# Mutating a minibinder against the phosphohistidine phosphatase SixA

Target, SixA from Legionellaceae: MKIYLVQHGESLDKEMDPQQSLSPKGINDIEKLGQYLDHNKTEIDHIFHSGKRRAEQSASILASHFSSLMESEIHPGLNPLDDVNPIVSEINQQQKDIMLVGHMPFLGKLVSKLVVLDEEKSLVAFVPGTITCLERTDAGKWQINWIRRPDK

Starting binder, 71 residues: MSDGINFDVDADLSSYDDEEVIAYAEWQQRGLEKYGGDSALRYPIPLRDLTAAQARAYIRLVAEEARRRSQ

The predicted pose of the binder on its target:
Amino acid sequence: MKIYLVQHGESLDKEMDPQQSLSPKGINDIEKLGQYLDHNKTEIDHIFHSGKRRAEQSASILASHFSSLMESEIHPGLNPLDDVNPIVSEINQQQKDIMLVGHMPFLGKLVSKLVVLDEEKSLVAFVPGTITCLERTDAGKWQINWIRRPDK
Amino acid sequence: MSDGINFDVDADLSSYDDEEVIAYAEWQQRGLEKYGGDSALRYPIPLRDLTAAQARAYIRLVAEEARRRSQ
């Protein structure tokens, strides 16, 4: 079982866009990530996002690379300041391969809570456009499978 | 104040609103207190009352130190 944790692409600051839509670089980085996932024949069952504009846009771009019927869904509890424990419980109680498009520090805490059972032990340095693939072993333990960051 | 160029670090943090960046800095600091061993990156004051500017500066310092140690 695999899960994919994506930090949204780079966004415009609030002075340029109050909704903080993706910047041109953010769009390009997420498009390249989608192309990478498609080329590697990645399979996922669902794409969830926080509902913030930058996460929604990133999830929509990624969804377009999987299937014409794939749509991203808003999921409560993926905001930057949300408690990771409800999402950890949900992940551990299901068998589907899912993608979560969200924010720091939430994603960093989530990786650490799943892998080393301590949300404060940082394992992955996310920047906008980063994806981390986690895999659950047969023993029910989570491991970092791979990490991809956008080009500079 | 630097009139120079504030590139990579500020650009990386532009997608965070003030509350998010404060929470990020606090999370990094707690991790460094618990696992860092080296306290050079700890602030001498509690991080609970950080301004967003202080939080952005802290994250930048941590990133710069990490790059320096990886060389």

The site on SixA has a largely nonpolar middle, formed by Pro80, Leu81, Met104 and Pro105. Arg54 lies on one side, and a charged loop running from Asp118 to Lys121 on the other. The binder lays its second helix across this surface, with the preceding loop near Arg54.

All structures and outcomes here come from computational models of the interface, not from measurements. Each variant is built on the incumbent, the best design so far, and compared with it.

## Helix 2 and its neighbouring loops

Now, when it comes to E19W+E20Q+R30K, predicted binding gets worse. In the incumbent's helix 2, Glu19 rests on target Leu81, Glu20 pairs with target Arg54, and Arg30 pairs with target Glu120. The variant cannot be placed reliably. Added bulk at 19, lost charge at 20 and a shorter cation at 30 could each contribute.

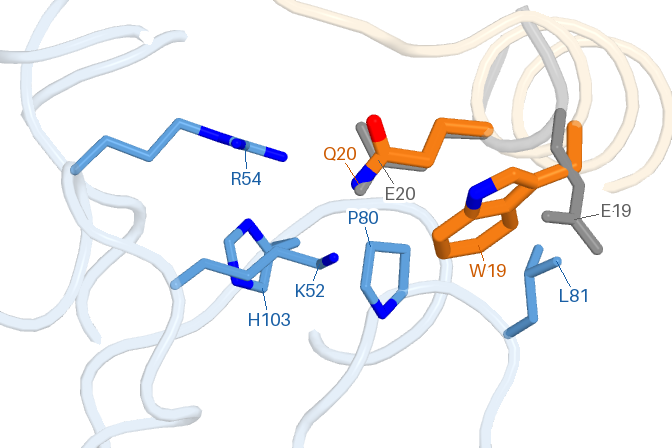
E20Q and E19W on the incumbent's pose near target Arg54, Pro80 and Leu81, with old side chains gray, new ones orange and target residues blue. Each close-up shows one of several predicted models, with close polar atoms joined by dashes; the text counts only contacts that most of the models share.

Relative to the incumbent, D17S weakens the predicted association. Binder Asp17, in the loop before helix 2, only grazes target Lys14, yet serine leaves the complex without a dependable pose. So faint a contact explains little, though a negative charge may be useful near the target's basic residues.

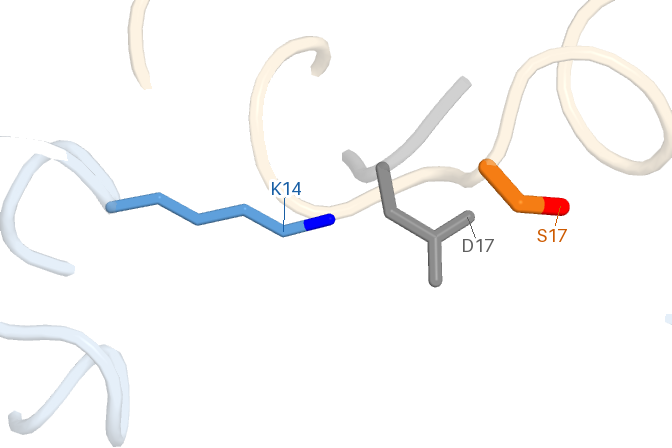
D17S beside target Lys14.

The expected effect of L41Y on affinity is essentially none. Neither leucine nor tyrosine at this binder loop position keeps contact with SixA. Elsewhere, the binder's Ser14 and Tyr16 gain hydrogen bonds to target Gln20 and the Met104 backbone, and Ser15 settles against Arg54, while Glu20 loses its salt bridge to Arg54. These changes may cancel, and the starting design remains the incumbent.

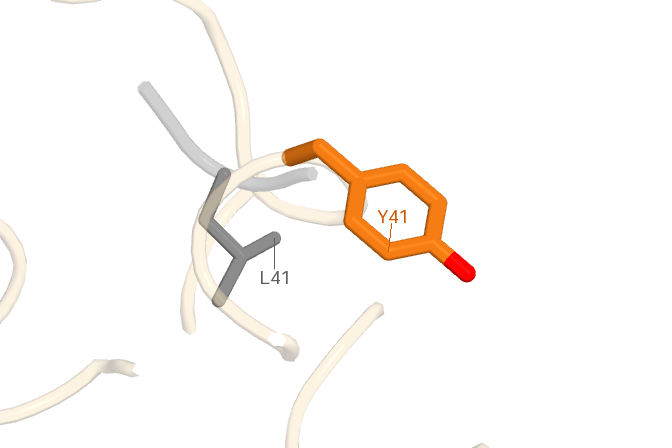
L41Y, with the old binder laid onto the new pose and no target residue close enough to draw.

E20Y appears detrimental to modelled binding. Binder Glu20 lies against target Pro80 and offers its carboxylate to Arg54. With tyrosine, the binding mode becomes uncertain. The likely reading is that this spot suits a flexible acid with enough reach, which a bulky neutral ring cannot imitate.

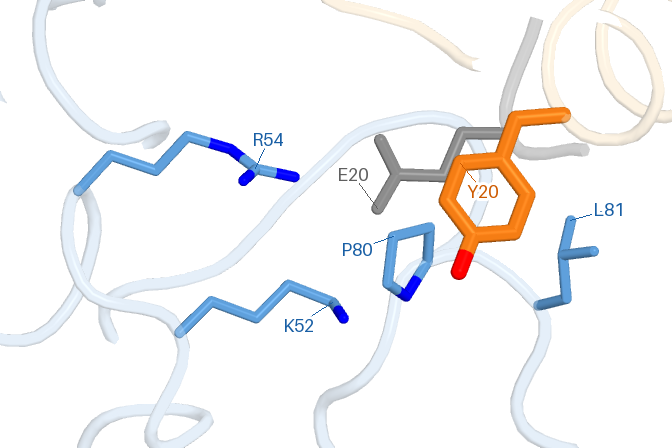
E20Y among target Lys52, Arg54, Pro80 and Leu81.

Applied to this binder, E20Y+A23Q+Y24F is predicted to be detrimental. Besides replacing Glu20, it enlarges Ala23, which fits against target Leu81 and Pro105, and removes the hydroxyl from Tyr24, which lies on target Met104. No convincing pose emerges. Since E20Y is unfavorable alone, this says little about the other two mutations.

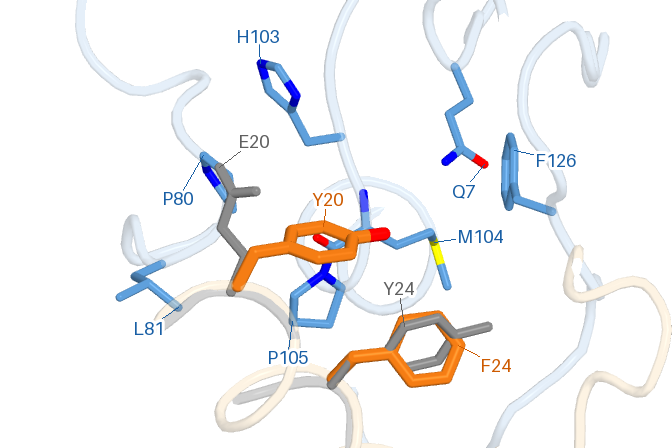
E20Y and Y24F on the incumbent's pose, near target Pro80, Leu81, Met104 and Pro105.

When it comes to Y35L, predicted binding gets worse. Binder Tyr35, at the end of helix 2, hydrogen-bonds to target Asp118 and leans on Asp118, Glu120 and Lys121. The leucine variant has no trustworthy placement. This charged loop probably benefits from a broad ring tipped with a hydrogen-bond donor, and leucine supplies neither.

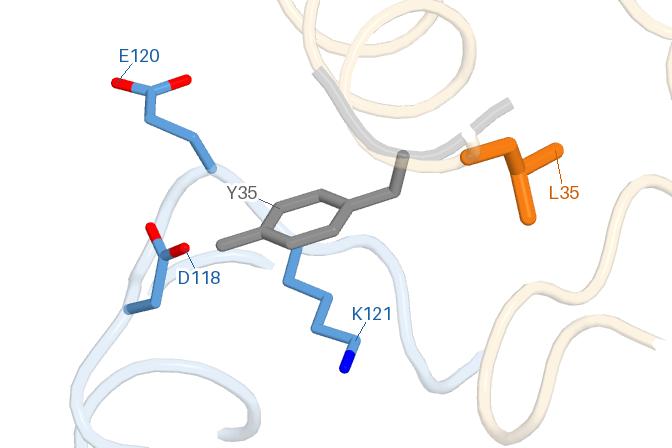
Y35L beside target Asp118, Glu120 and Lys121.

Relative to the incumbent, D17K+W27F+K34Q weakens the computed association. Binder Trp27 nestles among target Met104, Pro105, Gly108, Lys109 and Ser122 and hydrogen-bonds to the backbone of Glu119, while binder Lys34 pairs with Asp118. Phenylalanine lacks the indole NH, glutamine lacks the positive charge, and position 17 has its charge reversed. Any of these might explain why the variant finds no settled pose.

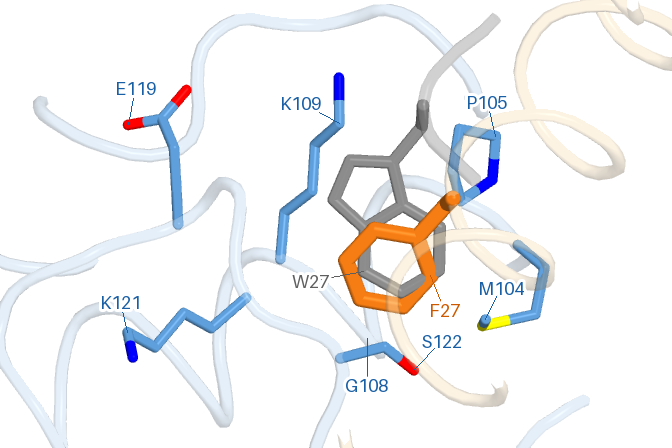
W27F among target Met104, Pro105, Gly108, Lys109, Glu119 and Ser122.

The expected effect of D17T+Q29R+Y35N on affinity is detrimental. Binder Gln29, in helix 2, has no lasting contact with the target, but the other mutations remove the acid near target Lys14 and the ring against the Asp118 loop. The model cannot place this variant with confidence. Asparagine can donate a hydrogen bond but may be too short to stand in for Tyr35.

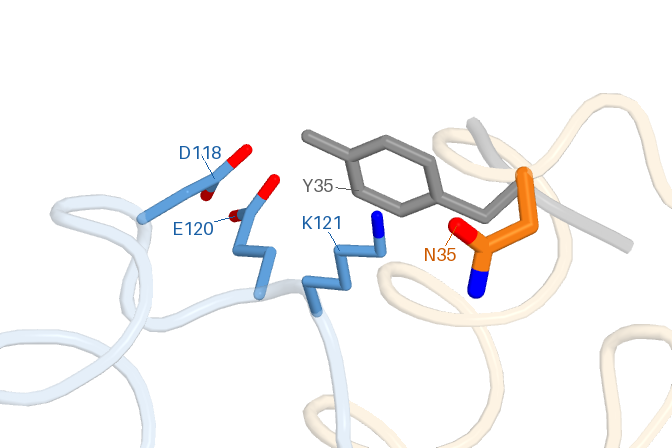
Y35N on the incumbent's pose, beside target Asp118, Glu120 and Lys121.

D17K+E20D+Y35E appears detrimental to predicted binding. Aspartate keeps the charge at binder position 20 but shortens its reach toward target Arg54. Glu35 would bring an acid up to target Asp118 and Glu120, and Lys17 a base up to target Lys14. The pose is unresolved, so these remain plausible explanations only.

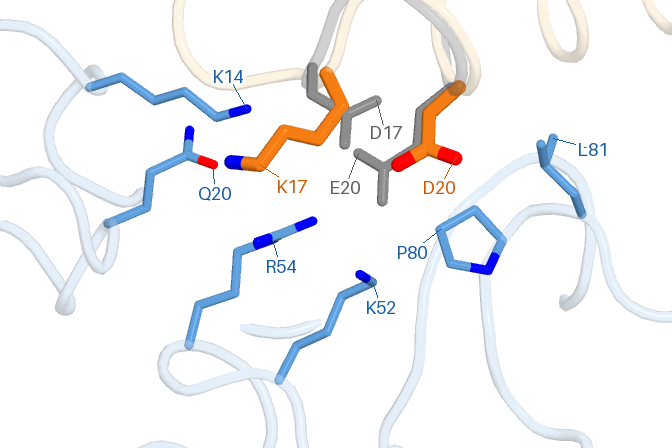
D17K and E20D on the incumbent's pose, near target Lys14, Gln20, Arg54 and Pro80.

Applied to this binder, S15G+D17R+E20N+R30L is predicted to hinder binding. It removes the charges that pair with target Arg54 and Glu120 and makes position 17 positive. Glycine could keep the backbone hydrogen bond from Ser15 to Arg54, but may loosen the binder's loop. Without a reliable pose, the effects cannot be separated.

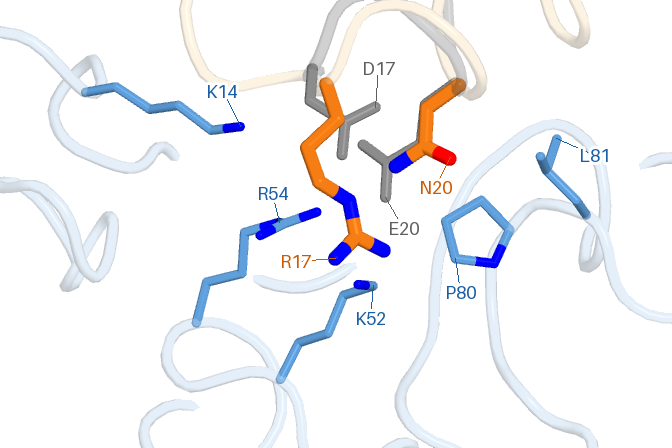
E20N and D17R on the incumbent's pose, near target Lys14, Arg54, Pro80 and Leu81.

## The rim of the interface

Now, when it comes to Y16M+Q29R+A40S, predicted binding gets better. Binder Tyr16 hydrogen-bonds to target Gln7 and packs against Met104, whereas methionine merely brushes Met104. Position 29 and loop position 40 have no steady hold on the target before or after. The contacts do not explain the gain, and no single mutation can be credited. This variant becomes the incumbent.

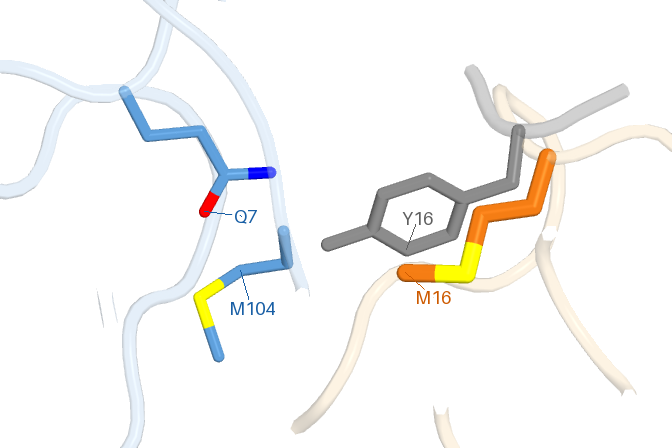
Y16M near target Gln7 and Met104.

Relative to this new incumbent, L41Y weakens the predicted association. Once more, neither side chain at binder position 41 engages SixA consistently, so the contacts offer no reason. The same mutation is neutral in the starting design, which suggests that its effect depends on the surrounding sequence.

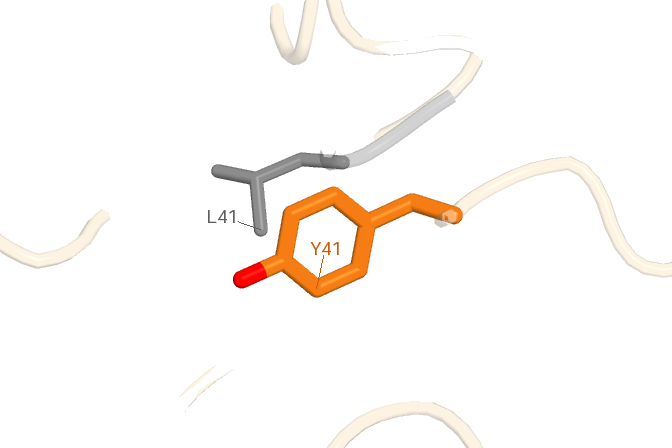
L41Y, with no target residue close enough to draw.

The expected effect of S15Q on affinity is detrimental. In the incumbent, binder Ser15 lightly touches target His8, Ser11, Gln20 and Arg54. Glutamine packs against target Glu10 instead. A small side chain may suit this polar recess better, and the new contact brings no net benefit.

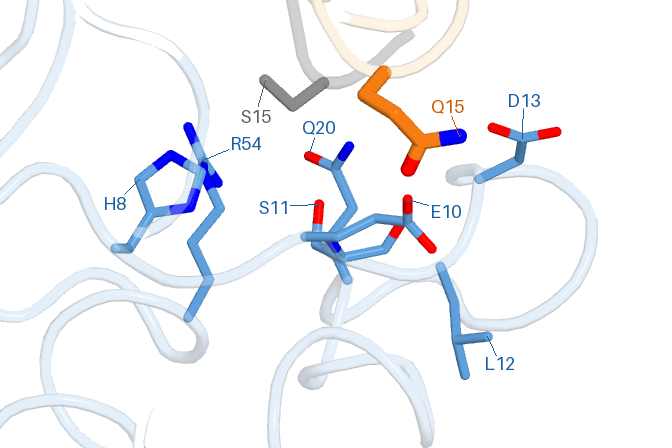
S15Q among target His8, Glu10, Ser11, Gln20 and Arg54.

N6E+I22A+L41Y+D49N appears beneficial to modelled binding. The pose shifts, and binder Tyr41 now lies against target Lys121 and Ser122. Positions 6 (loop), 22 (helix 2) and 49 (strand 2) still make no sustained contact. Binder Asp17 gains a salt bridge to Arg54, and Ser14 and Ser15 gain hydrogen bonds to target Gln20 and the Ser11 backbone, while Tyr24 leaves target Pro105.

The other mutations may allow a pose in which Tyr41 is useful, but the credit belongs to the set. All four are carried forward.

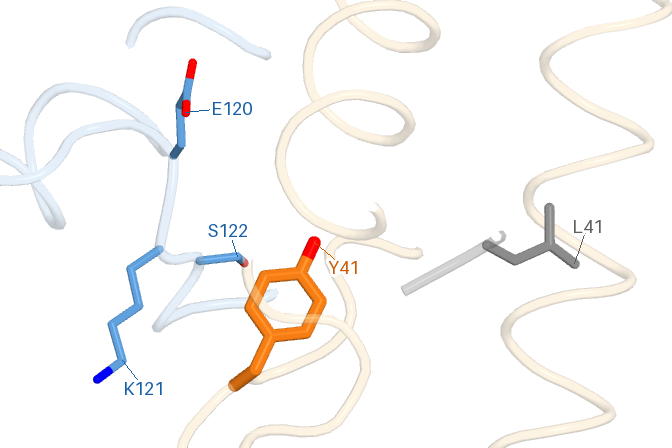
L41Y beside target Glu120, Lys121 and Ser122, with the old binder laid onto the new pose.

## The binder's outlying loops

Applied to this binder, G4D is predicted to be strongly detrimental. Gly4, near the binder's N-terminus, has no regular contact with SixA, yet the aspartate variant loses any well-defined pose. The contacts give no explanation. Glycine may permit a backbone conformation that the fold needs, or the added charge may be unwelcome.

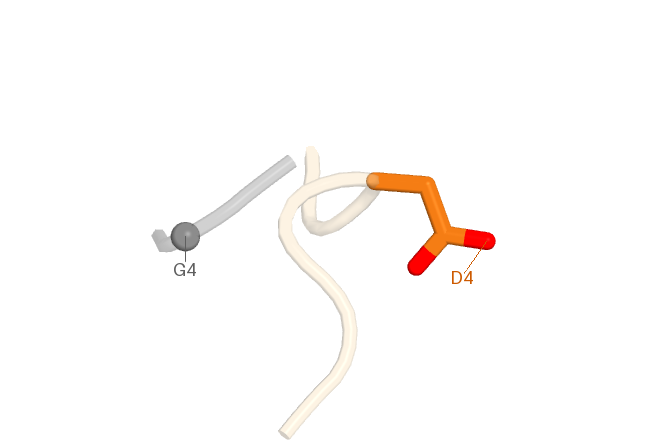
G4D on the incumbent's pose, with no target residue close enough to draw.

When it comes to L47G, predicted binding gets better. This binder loop position makes no steady target contact in either form, so the effect is probably indirect. Binder Ser15 gains packing against target Glu10 and Pro128, and Tyr41 hydrogen-bonds to the backbone of Ser122. In exchange, the binder loses the bond from Ser14 to target Gln20, the salt bridge from Asp18 to Lys14, and the packing of Tyr35 on Glu120. Gly47 is kept.

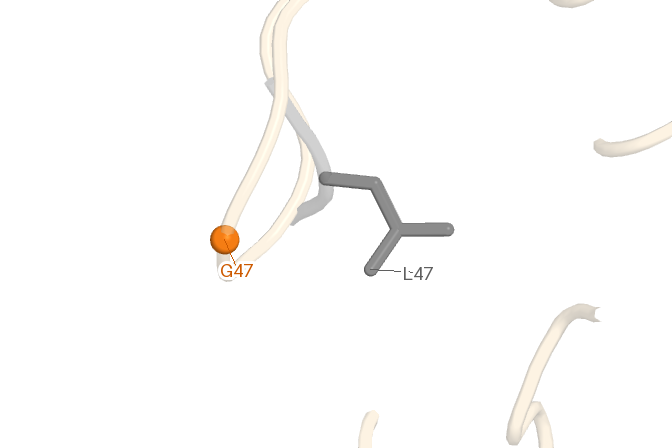
L47G, with the old binder laid onto the new pose and no target residue close enough to draw.

Relative to the incumbent, G36A strengthens the predicted association. Position 36 sits just past the binder's helix 2, and neither residue there holds on to the target. The contacts leave the gain unexplained, although alanine may restrain the backbone next to Tyr35. Ala36 joins the incumbent.

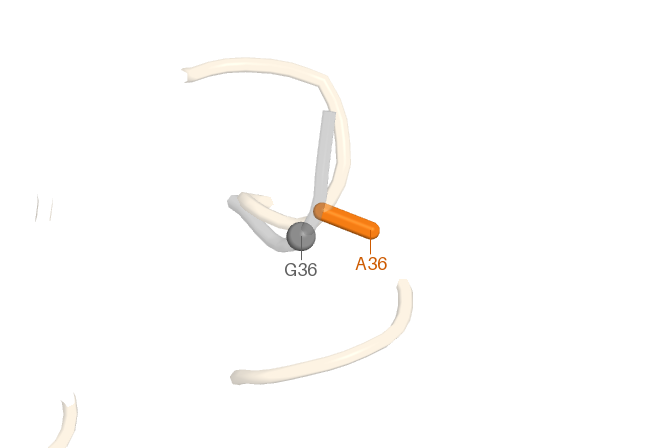
G36A, with no target residue close enough to draw.

## The centre and the Arg54 edge

The expected effect of D17L+A23L+W27V on affinity is strongly detrimental. Binder Asp17 now pairs with target Arg54, which leucine cannot do. Leu23 adds bulk where alanine fits against target Leu81 and Pro105, and Val27 gives up the indole's broad surface and its bond to the Glu119 backbone. No credible pose remains, and the responsibility cannot be divided among the mutations.

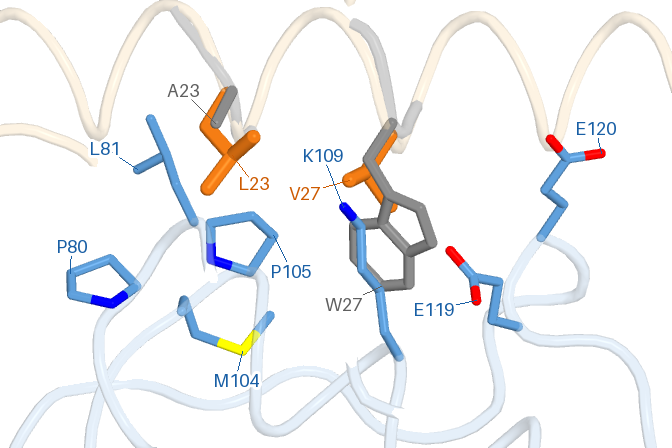
W27V and A23L on the incumbent's pose, near target Leu81, Met104, Pro105, Lys109 and Glu119.

## What SixA wants from a binder

The best design carries N6E+Y16M+I22A+Q29R+G36A+A40S+L41Y+L47G+D49N. Its interface is modelled with confidence, and it is predicted to bind far better than the starting design.

Final binder: MSDGIEFDVDADLSSMDDEEVAAYAEWQRRGLEKYAGDSSYRYPIPGRNLTAAQARAYIRLVAEEARRRSQ

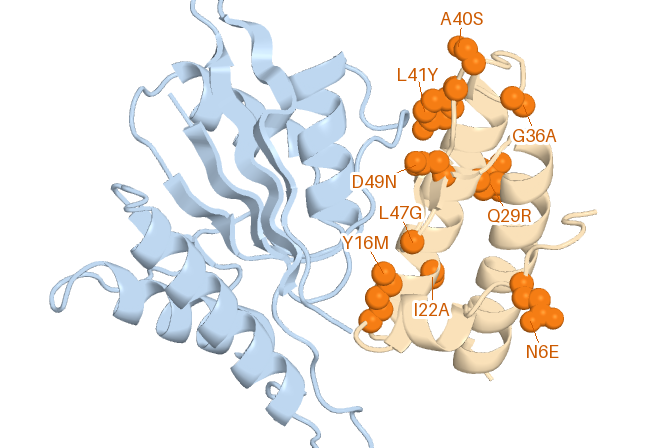
The final complex, with the target pale blue, the binder pale orange and side chains that differ from the start as orange spheres.

The predictions favor keeping the binding face of helix 2. Over the target's nonpolar middle, that means tryptophan at 27 for packing and a backbone hydrogen bond, small Ala23 against Leu81 and Pro105, Tyr24 on Met104, and Glu19 along Leu81. These positions change only in combinations, so their individual requirements are inferred.

At the edges, the models favor complementary charge: binder Asp17 and Glu20 toward target Arg54, and binder Arg30 and Lys34 toward Glu120 and Asp118. They also prefer tyrosine at 35 against Asp118, and serine over glutamine at 15. Binder Pro44 extends the interface across target Ser122, Leu123 and Val124, and Pro46 reaches Val127. Tyr41 meets target Lys121 and Ser122, but only in a suitable background.

The predictions argue against removing the acids at 17 and 20, losing the ring at 35, or putting aspartate at 4. The gains come from mutations around the central contacts, including Gly47 and Ala36, which have no steady contact with SixA and may help by shaping how the binder presents its interface.